Biochemist: A loop methionine, just ahead of two helical histidines, marks this site on glucokinase from Actinomycetota, an enzyme that phosphorylates glucose.

The target reads: MPEADRPSDDRLVVLVNGLPGAGKSTLSRPLAHLLGLPLFSKDLIKETWADILGATPPDGRSQREWNALFGAAASQTMWNLLGTSPCGGIVDSPLPAGMRHHVEAGLANAEVARPLEIWCDVPPELARRRREERWPSQHPIHGRLPRTPTRRHVQEPDPAGAQSGPLGLGPVLRVDTSGPVDVQAVASWCRGQ

The starting binder, a nanobody, reads: EVQLVESGGGLVQPGGSLTLSCAASGFDIIPYSMAWYRQAPGKKRELVAGITVLGGATYMDSVKGRFTISRDNAKNSVYLQMNSLRAEDTAVYYCAADDVGDDGDIRYWGQGTLVTVSS

Predicted structure:
């Protein structure tokens, strides 16, 4: 397998992005198999650590803080592992546009200049419904309580019609994930970039 | 109860320096990516600098080389050193804490501190 200087040209890095409930994991797993690339799943890392260390926080720490610590550790682990990969990889993580500078920092840490991006495109209402249907079976470390807006928010979220779009840090493919996906076509697109 | 409190703003001449501080209370900043934003009158709020959980810093192009973001988790604080200030740096500066790991879109904001660069 490759053993030369990887950051210069041959690493294939694919960000699988989309709203919560958009089908990112359903796409990213078979895509990684077809491309022969490691899958860096933030949720898998986070859940594995929580299974060992406990999803319930120790005394004096809120569930929200506990979940945030696991999420931060998993995210940093994901970027660090990507940086050590000689062949690149598939990143399966929420990458919302409002957090673009964090993704840029992660890519810089991994020495990735030109990621590919797959935007899992679904209507926001369908993504929300899929997320809600998964709620009872969700791993405990992801939290079960509704988010409470803080008084410090300077802008209200746009609840209707607004969509977080792709980051656009490199070439983007929009994939309709509201139904079955031709993953072979997605893999062919990735190879042709 | 959850607060980010900025300080260190003020009036300064072009070419001068200021250090902004942001102290968090009611939560630990450790799992949060931290950032400074600014908003000039009549303009949209824009990211100035960000710092990841492990200290990786990013900057907007117009401030690179002049501004330095840092974090001190033990003091639960984030700083912005601003050097070689220009009139276009005049704005209200806001500290932000982002939960980028688990929950996506939670962002805490400070109330802002005014920086005026004027002769």
């Amino acid at each position: 397998m490759p053993e030369a200087d990887r950051p210069s040209d041959d690493r294939l890095v694919v960000l699988v992005n989309g709203l919560p409930g958009a089908g990112k994991s359903t796409l990213s797993r078979p895509l990684a198999h077809l491309l022969g690339l490691p899958l860096f799943s933030k949720d898998l890392i986070k859940e594995t650590w929580a299974d060992i260390l406990g999803a319930t926080p120790p005394d004096g720490r809120s569930q929200r803080e506990w979940n945030a610590l696991f999420g931060a550790a998993a995210s940093q682990t994901m970027w660090n592992l990507l940086g050590t990969s000689p062949c690149g990889g598939i990143v399966d993580s929420p990458l919302p546009a409002g957090m673009r500078h964090h993704v840029e920092a992660g890519l810089a840490n991994a020495e990735v200049a030109r990621p590919l991006e797959i935007w899992c495109d679904v209507p926001p209402e369908l993504a929300r419904r899929r997320r809600e249907e998964r709620w009872p079976s969700q791993h405990p470390i992801h939290g079960r309580l509704p988010r409470t807006p803080t008084r410090r928010h300077v802008q209200e979220p746009d609840p209707a019609g607004a969509q977080s779009g792709p980051l656009g840090l490199g070439p983007v493919l929009r994939v309709d994930t509201s139904g079955p996906v031709d993953v072979q076509a997605v893999a062919s697109w990735c190879r042709g970039q | 109860e959850v607060q980010l409190v900025e300080s260190g703003g003020g009036l300064v001449q072009p070419g001068g320096s200021l250090t902004l501080s942001c102290a968090a209370s009611g939560f630990d900043i450790i799992p949060y990516s931290m950032a400074w934003y600014r908003q000039a009158p009549g303009k949209k709020r824009e990211l100035v600098a960000g710092i990841t959980v492990l200290g990786g810093a990013t900057y907007m192009d117009s401030v690179k080389g002049r501004f330095t973001i840092s974090r001190d988790n033990a003091k639960n604080s984030v700083y912005l050193q601003m050097n070689s200030l220009r009139a276009e740096d005049t704005a209200v500066y806001y500290c932000a804490a982002d939960d980028v790991g688990d929950d996506g879109d939670i962002r805490y904001w400070g109330q802002g501190t005014l920086v005026t660069v004027s002769s």

How are the mutants compared?

Structural biologist: Every structure is a prediction, and every change in binding is computed from those structures rather than measured. Each mutant is built on and compared with the baseline, the best design so far. Numbering is sequential along each chain, not by an antibody scheme.

Biochemist: What happens in the binder's CDR1 with proline 31 to leucine plus alanine 35 to arginine?

Structural biologist: Computed binding goes down sharply. Binder Pro31 rests against the target's helical Ala68 and Leu69, while binder Ala35 grazes target His101. The mutant has no reliable placement on the target, and this pair alone can't tell us which mutation is responsible.

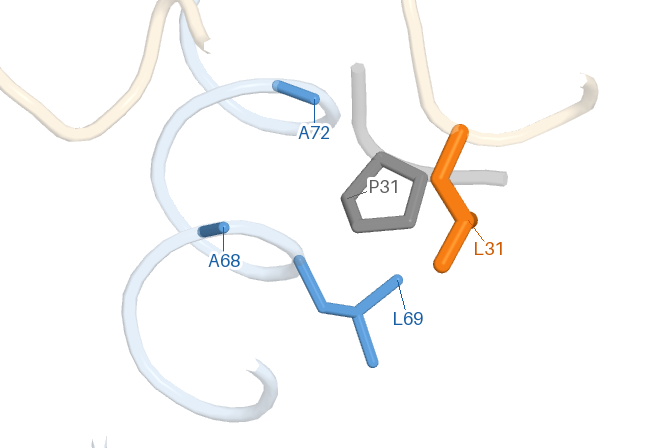
Proline 31 to leucine, with the old side chain gray, the new one orange, and target Ala68, Leu69 and Ala72 blue. Throughout, dashed lines are the polar contacts of just the one model drawn; the description keeps to bonds found in a majority of the models.

Biochemist: And proline 31 to leucine alone?

Structural biologist: That is also predicted to weaken binding greatly, again without a trustworthy pose, so leucine suffices for the damage. Proline is compact and restricts the backbone, and either property may help seat CDR1 against the helix.

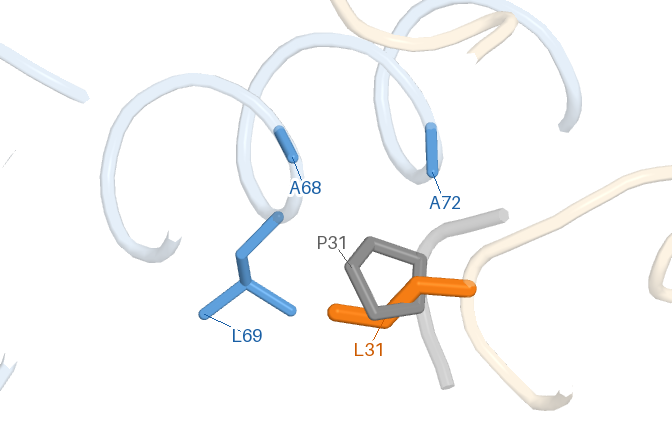
Proline 31 to leucine, beside target Ala68, Leu69 and Ala72.

Biochemist: What about glycine 101 to arginine, in CDR3?

Structural biologist: The predicted effect is strongly negative. The backbone of binder Gly101 hydrogen-bonds to target Lys42, whereas the arginine mutant can't be placed with confidence. A long side chain probably lacks room here.

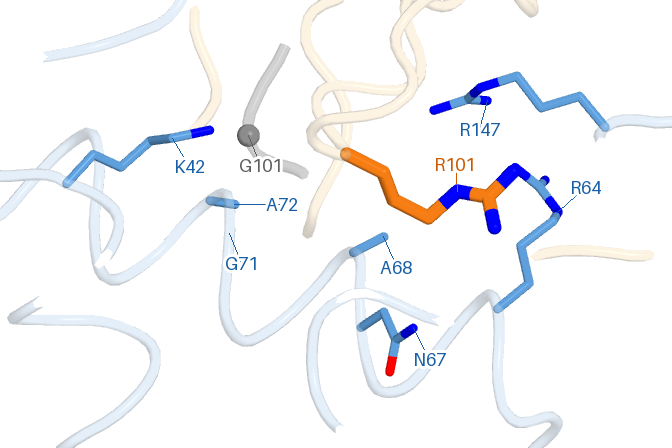
Glycine 101 to arginine, overlaid on the earlier pose near target Lys42, Arg64 and Gly71.

Biochemist: Suppose we combine glycine 101 to asparagine with aspartate 103 to tyrosine.

Structural biologist: The pair is predicted to destabilize the complex. Binder Asn101 trades the bond to target Lys42 for one to Lys46 and lies against target Gly71. Binder Asp103 only skims target Arg147, while the tyrosine meets target Pro20 and Pro94. These plausible contacts don't explain the loss, and neither mutation is isolated.

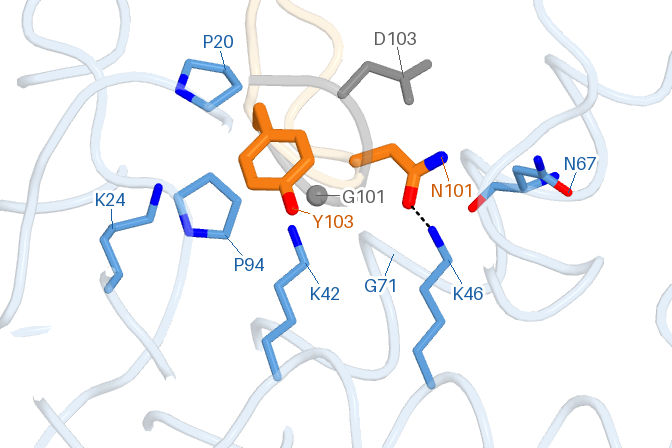
Glycine 101 to asparagine and aspartate 103 to tyrosine near target Pro20, Lys46, Gly71 and Pro94, with the old binder overlaid on the new pose.

Biochemist: Further along CDR3, what does aspartate 105 to leucine do?

Structural biologist: It is predicted to strengthen binding, and Leu105 joins the baseline. The aspartate brushes target Pro96 and His153; the leucine brushes target Pro96 and Met99. Binder Thr58 loses its packing against target Ala105. Such light contacts explain little, but a hydrocarbon probably suits proline and methionine neighbors better than a carboxylate, which is costly to remove from water.

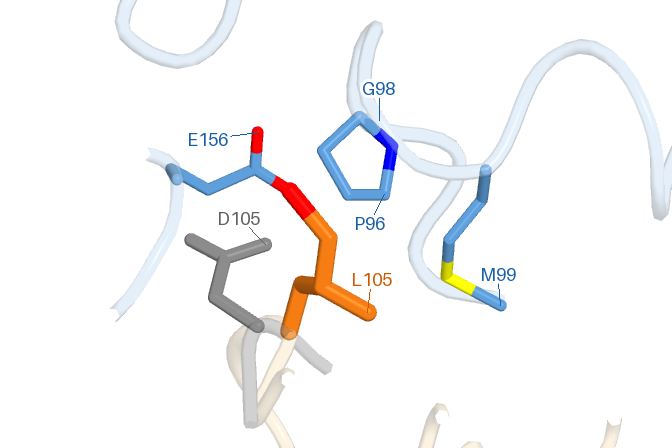
Aspartate 105 to leucine, with target Pro96, Gly98, Met99 and Glu156.

Biochemist: On that baseline, how does glycine 101 to alanine fare?

Structural biologist: Computed binding goes down. Here the glycine lightly touches target Lys42, Lys46 and Gly71, but alanine finds no lasting partner. The binder shifts, and a new salt bridge from its Asp99 to target Arg64 doesn't compensate. Even a methyl group seems to disturb this loop.

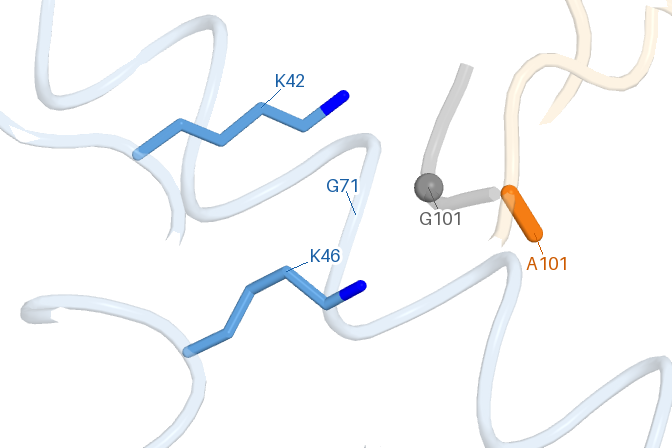
Glycine 101 to alanine, near target Lys42, Lys46 and Gly71.

Biochemist: Back in CDR1, what about tyrosine 32 to aspartate?

Structural biologist: It is predicted to destabilize the complex severely. The tyrosine lies against target Ala68, and with aspartate no dependable arrangement emerges. A short, charged group is presumably a poor substitute for a ring covering a nonpolar spot.

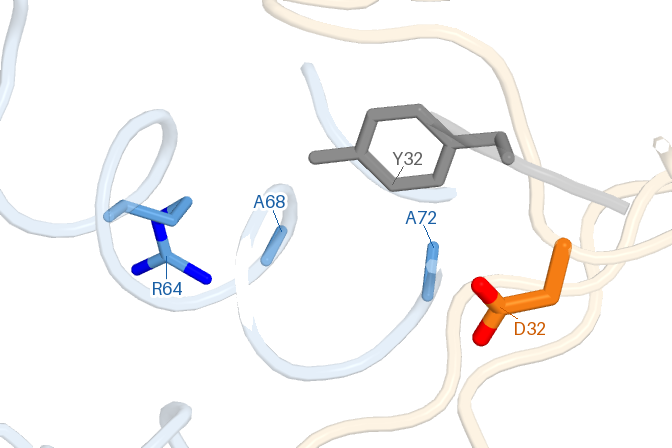
Tyrosine 32 to aspartate, alongside target Arg64, Ala68 and Ala72.

Biochemist: And glycine 104 to histidine with arginine 107 to glycine, both in CDR3?

Structural biologist: Together they have a large negative predicted effect. Binder Gly104 skims target Arg131 and Arg147, and binder Arg107 hydrogen-bonds to the backbone of target Gly98. The mutant's placement is uncertain. Added bulk at one position or the missing bond donor at the other could be responsible.

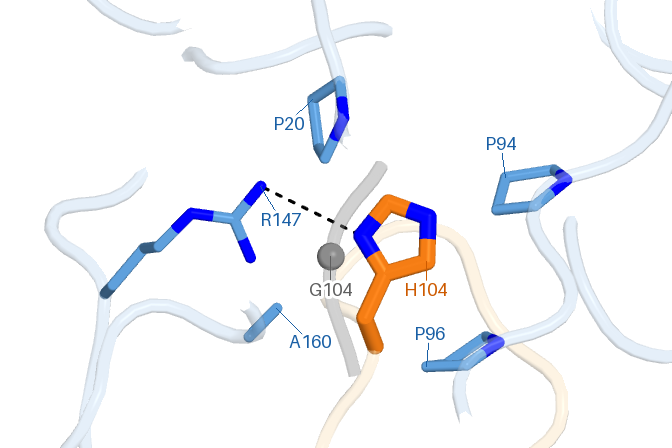
Glycine 104 to histidine, among target Pro20, Pro94, Pro96 and Arg147.

Biochemist: What comes of leucine 105 to histidine?

Structural biologist: That is predicted to weaken binding. Leucine's light touch on target Pro96 and Met99 gives way to no persistent contact. The pose moves, adding a backbone hydrogen bond from binder Asp102 to target Lys42 but bringing binder Arg107 against the likewise positive target Arg64. The polar ring may suit this patch less well.

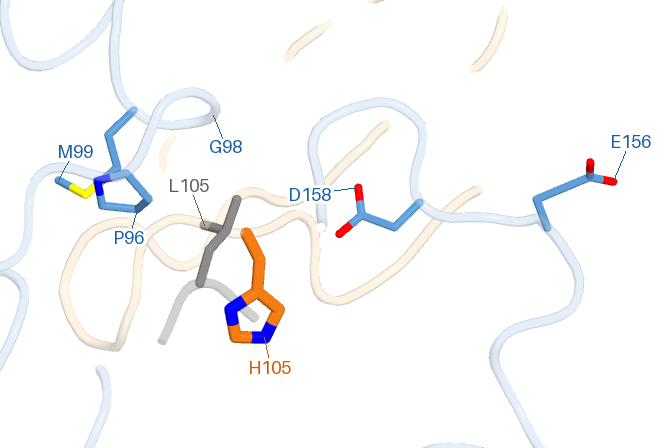
Leucine 105 to histidine, with target Pro96, Met99 and Asp158.

Biochemist: How about glycine 101 to valine?

Structural biologist: The predicted effect is negative. Valine leaves glycine's target neighbors, Lys42, Lys46 and Gly71, and just reaches Arg64. The repositioned binder gains salt bridges from its Asp99 and Asp102 to target Arg64 and Lys46, respectively, yet still fares worse. Every mutant replacing this glycine loses ground, suggesting the loop needs its small size or backbone freedom.

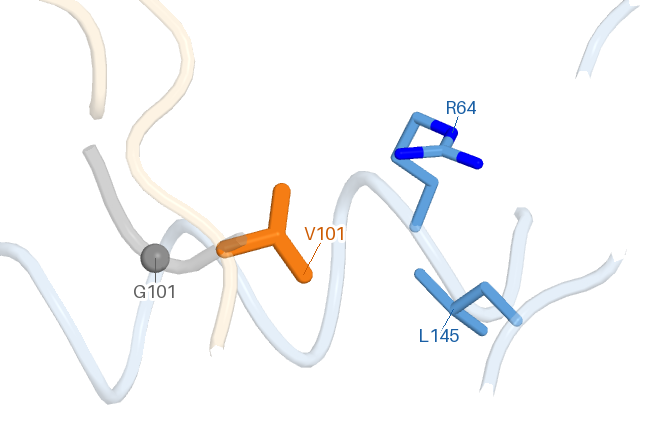
Glycine 101 to valine near target Arg64 and Leu145, with the old binder overlaid on the new pose.

Biochemist: Take valine 53 to leucine in CDR2, with valine 100 to serine in CDR3.

Structural biologist: Computed binding falls a long way. Binder Val53 grazes target Ala72, and binder Val100 nestles against target Met99 and His102; the mutant has no credible pose. Serine may give up useful nonpolar packing, though leucine could also crowd the helix.

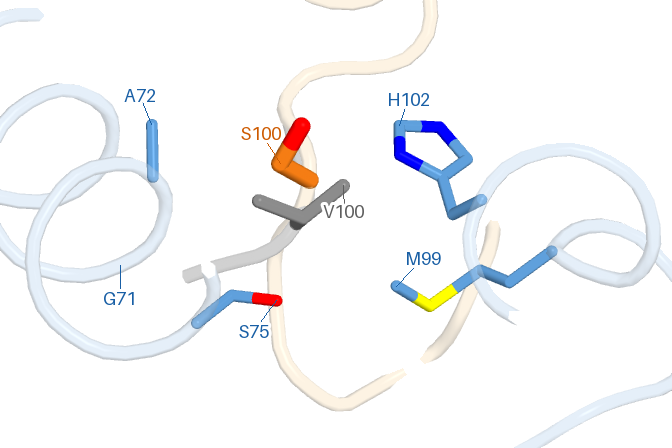
Valine 100 to serine, near target Ala72, Met99 and His102.

Biochemist: What about aspartate 28 to asparagine in CDR1, with leucine 54 to valine in CDR2?

Structural biologist: This pair is predicted to stabilize the complex, and both enter the baseline. Binder Asp28 puts a negative charge near target Glu65, whereas neutral asparagine hydrogen-bonds to it. Leucine and valine both sit against target Gln76. Relief of repulsion is an appealing explanation, but no mutant separates the two contributions.

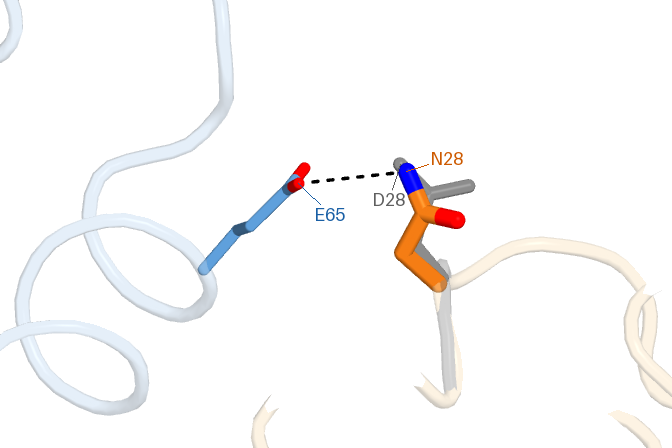
Aspartate 28 to asparagine, beside target Glu65.

Biochemist: And tyrosine 108 to histidine, at the end of CDR3?

Structural biologist: Computed binding is essentially unchanged, so the baseline keeps tyrosine. Its hydrogen bond to target Arg64 disappears, and histidine makes no consistent contact. That bond may be worth little, perhaps because water can replace it.

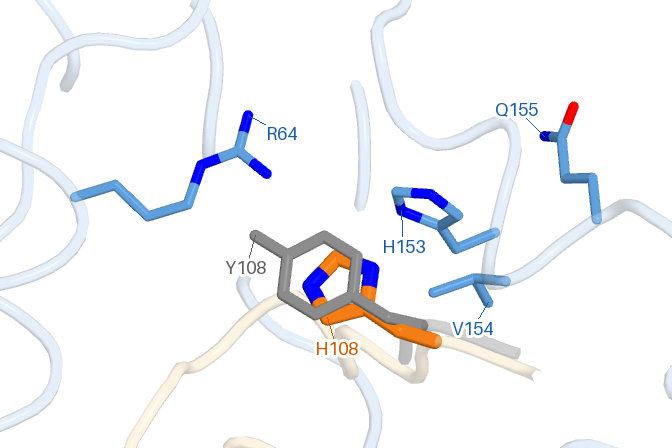
Tyrosine 108 to histidine, with target Arg64, His153, Val154 and Gln155.

Biochemist: What if proline 31 to leucine comes with serine 33 to alanine?

Structural biologist: That is predicted to weaken binding greatly. Leucine still meets target Ala68 and Leu69, and alanine, like serine, just brushes target His102. But the binder shifts. Although its Asp103 gains packing on target Arg131, its Asp99, Val100 and Gly101 lose their respective interactions with target Ala68, His102 and Lys42. A CDR1 change can apparently be paid for in CDR3.

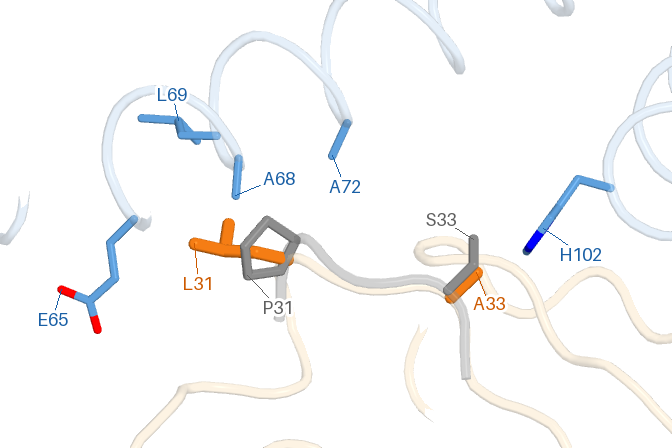
Proline 31 to leucine and serine 33 to alanine, near target Ala68, Leu69 and His102.

Biochemist: How does proline 31 to isoleucine compare with the baseline?

Structural biologist: Computed binding goes down. Isoleucine keeps target Ala68 and Leu69 and adds Glu65, but the pose moves and the same CDR3 interactions vanish. Salt bridges form to target Arg64 and Lys46, while binder Asp102 approaches the like-charged target Asp43. With leucine's results, this suggests that proline's shape matters more than extra nonpolar surface.

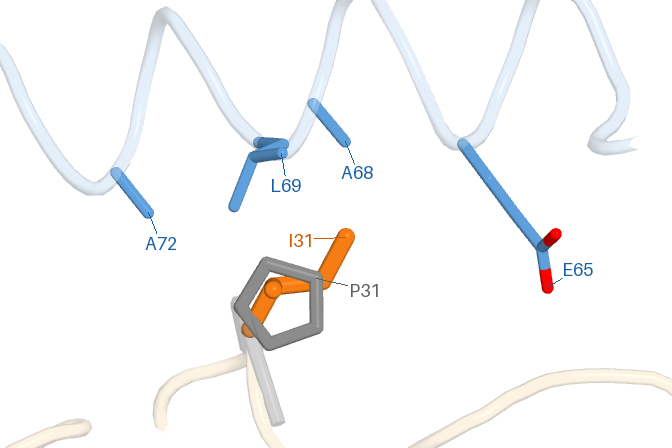
Proline 31 to isoleucine, beside target Glu65, Ala68 and Leu69.

Biochemist: Staying in CDR1, what about serine 33 to proline?

Structural biologist: The predicted effect is positive, and Pro33 is carried forward. Proline packs against target His102, which serine hardly reaches. The binder resettles, with its Glu1 forming a salt bridge to target Arg151 and its Val53 pressing on target Ala72. Those same CDR3 interactions are lost here too, so their loss alone can't explain the position 31 results. Closer packing and a stiffer CDR1 may both help.

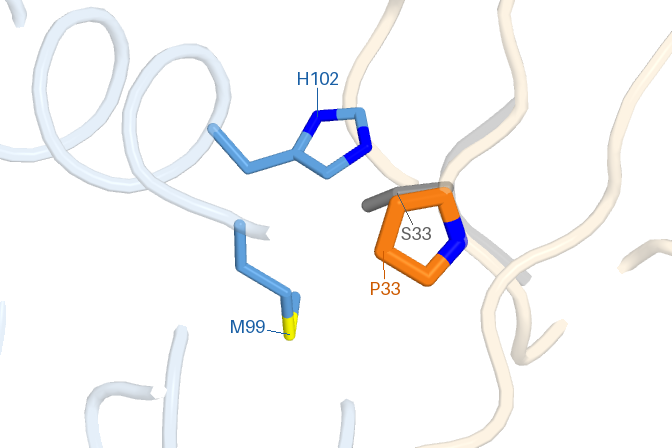
Serine 33 to proline, with target Met99 and His102.

Biochemist: And leucine 105 to threonine?

Structural biologist: It is predicted to destabilize the complex. In this baseline, leucine fits against target Pro96, Gly98, Met99 and Asp158. Threonine only grazes that proline and methionine, and binder Glu1 loses its packing on target Arg151. As with aspartate and histidine, a more polar residue seems to serve this patch less well.

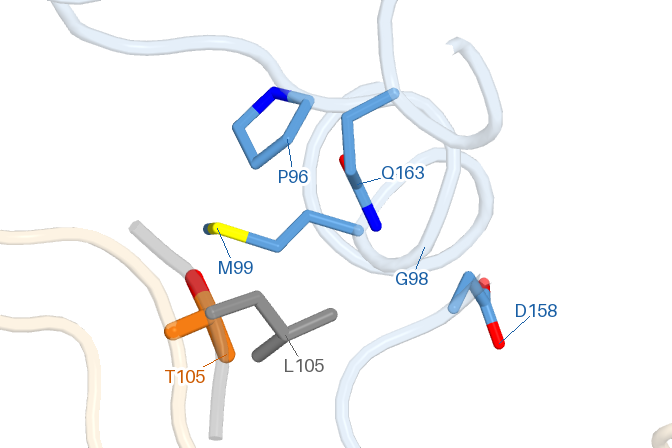
Leucine 105 to threonine, among target Pro96, Gly98, Met99 and Asp158.

Biochemist: Which design ranks highest overall?

Structural biologist: The one combining aspartate 28 to asparagine, serine 33 to proline, leucine 54 to valine and aspartate 105 to leucine. Its computed binding is far stronger than the start's, and its interface is predicted with confidence.

Its sequence is: EVQLVESGGGLVQPGGSLTLSCAASGFNIIPYPMAWYRQAPGKKRELVAGITVVGGATYMDSVKGRFTISRDNAKNSVYLQMNSLRAEDTAVYYCAADDVGDDGLIRYWGQGTLVTVSS

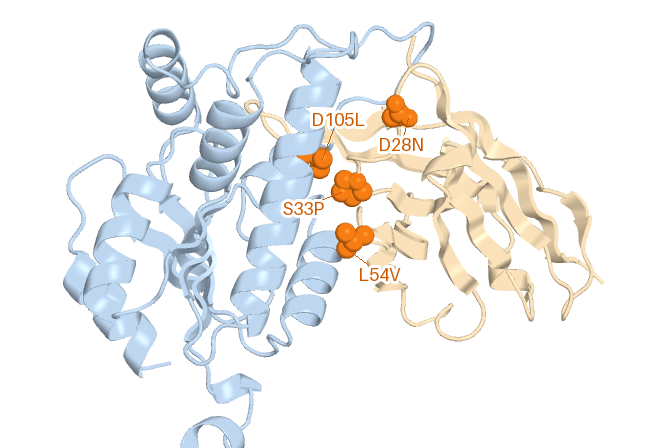
The whole final complex, with the target pale blue, the binder pale orange, and side chains that differ from the start as orange spheres.

Biochemist: So what does this target want from a binder?

Structural biologist: The predictions favor compact nonpolar packing on its helices, with binder Pro31 and Tyr32 at target Ala68, and binder Pro33 at target His102. Around target Met99 they favor leucine at binder position 105, accompanied by Val100, whose own contribution isn't isolated.

Complementary polar groups surround that packing in the best model. Binder Asn28 hydrogen-bonds to target Glu65, and binder Glu1, Asp99, Asp103 and Arg107 pair with target Arg151, Arg64, Arg131 and Asp158, respectively, though none of these is tested alone.

The predictions argue against a side chain at binder position 101, larger branched residues at 31, aspartate at 32 and polar residues at 105. They favor keeping the loops' fit over simply adding contacts, since several mutants gain salt bridges and still lose computed binding.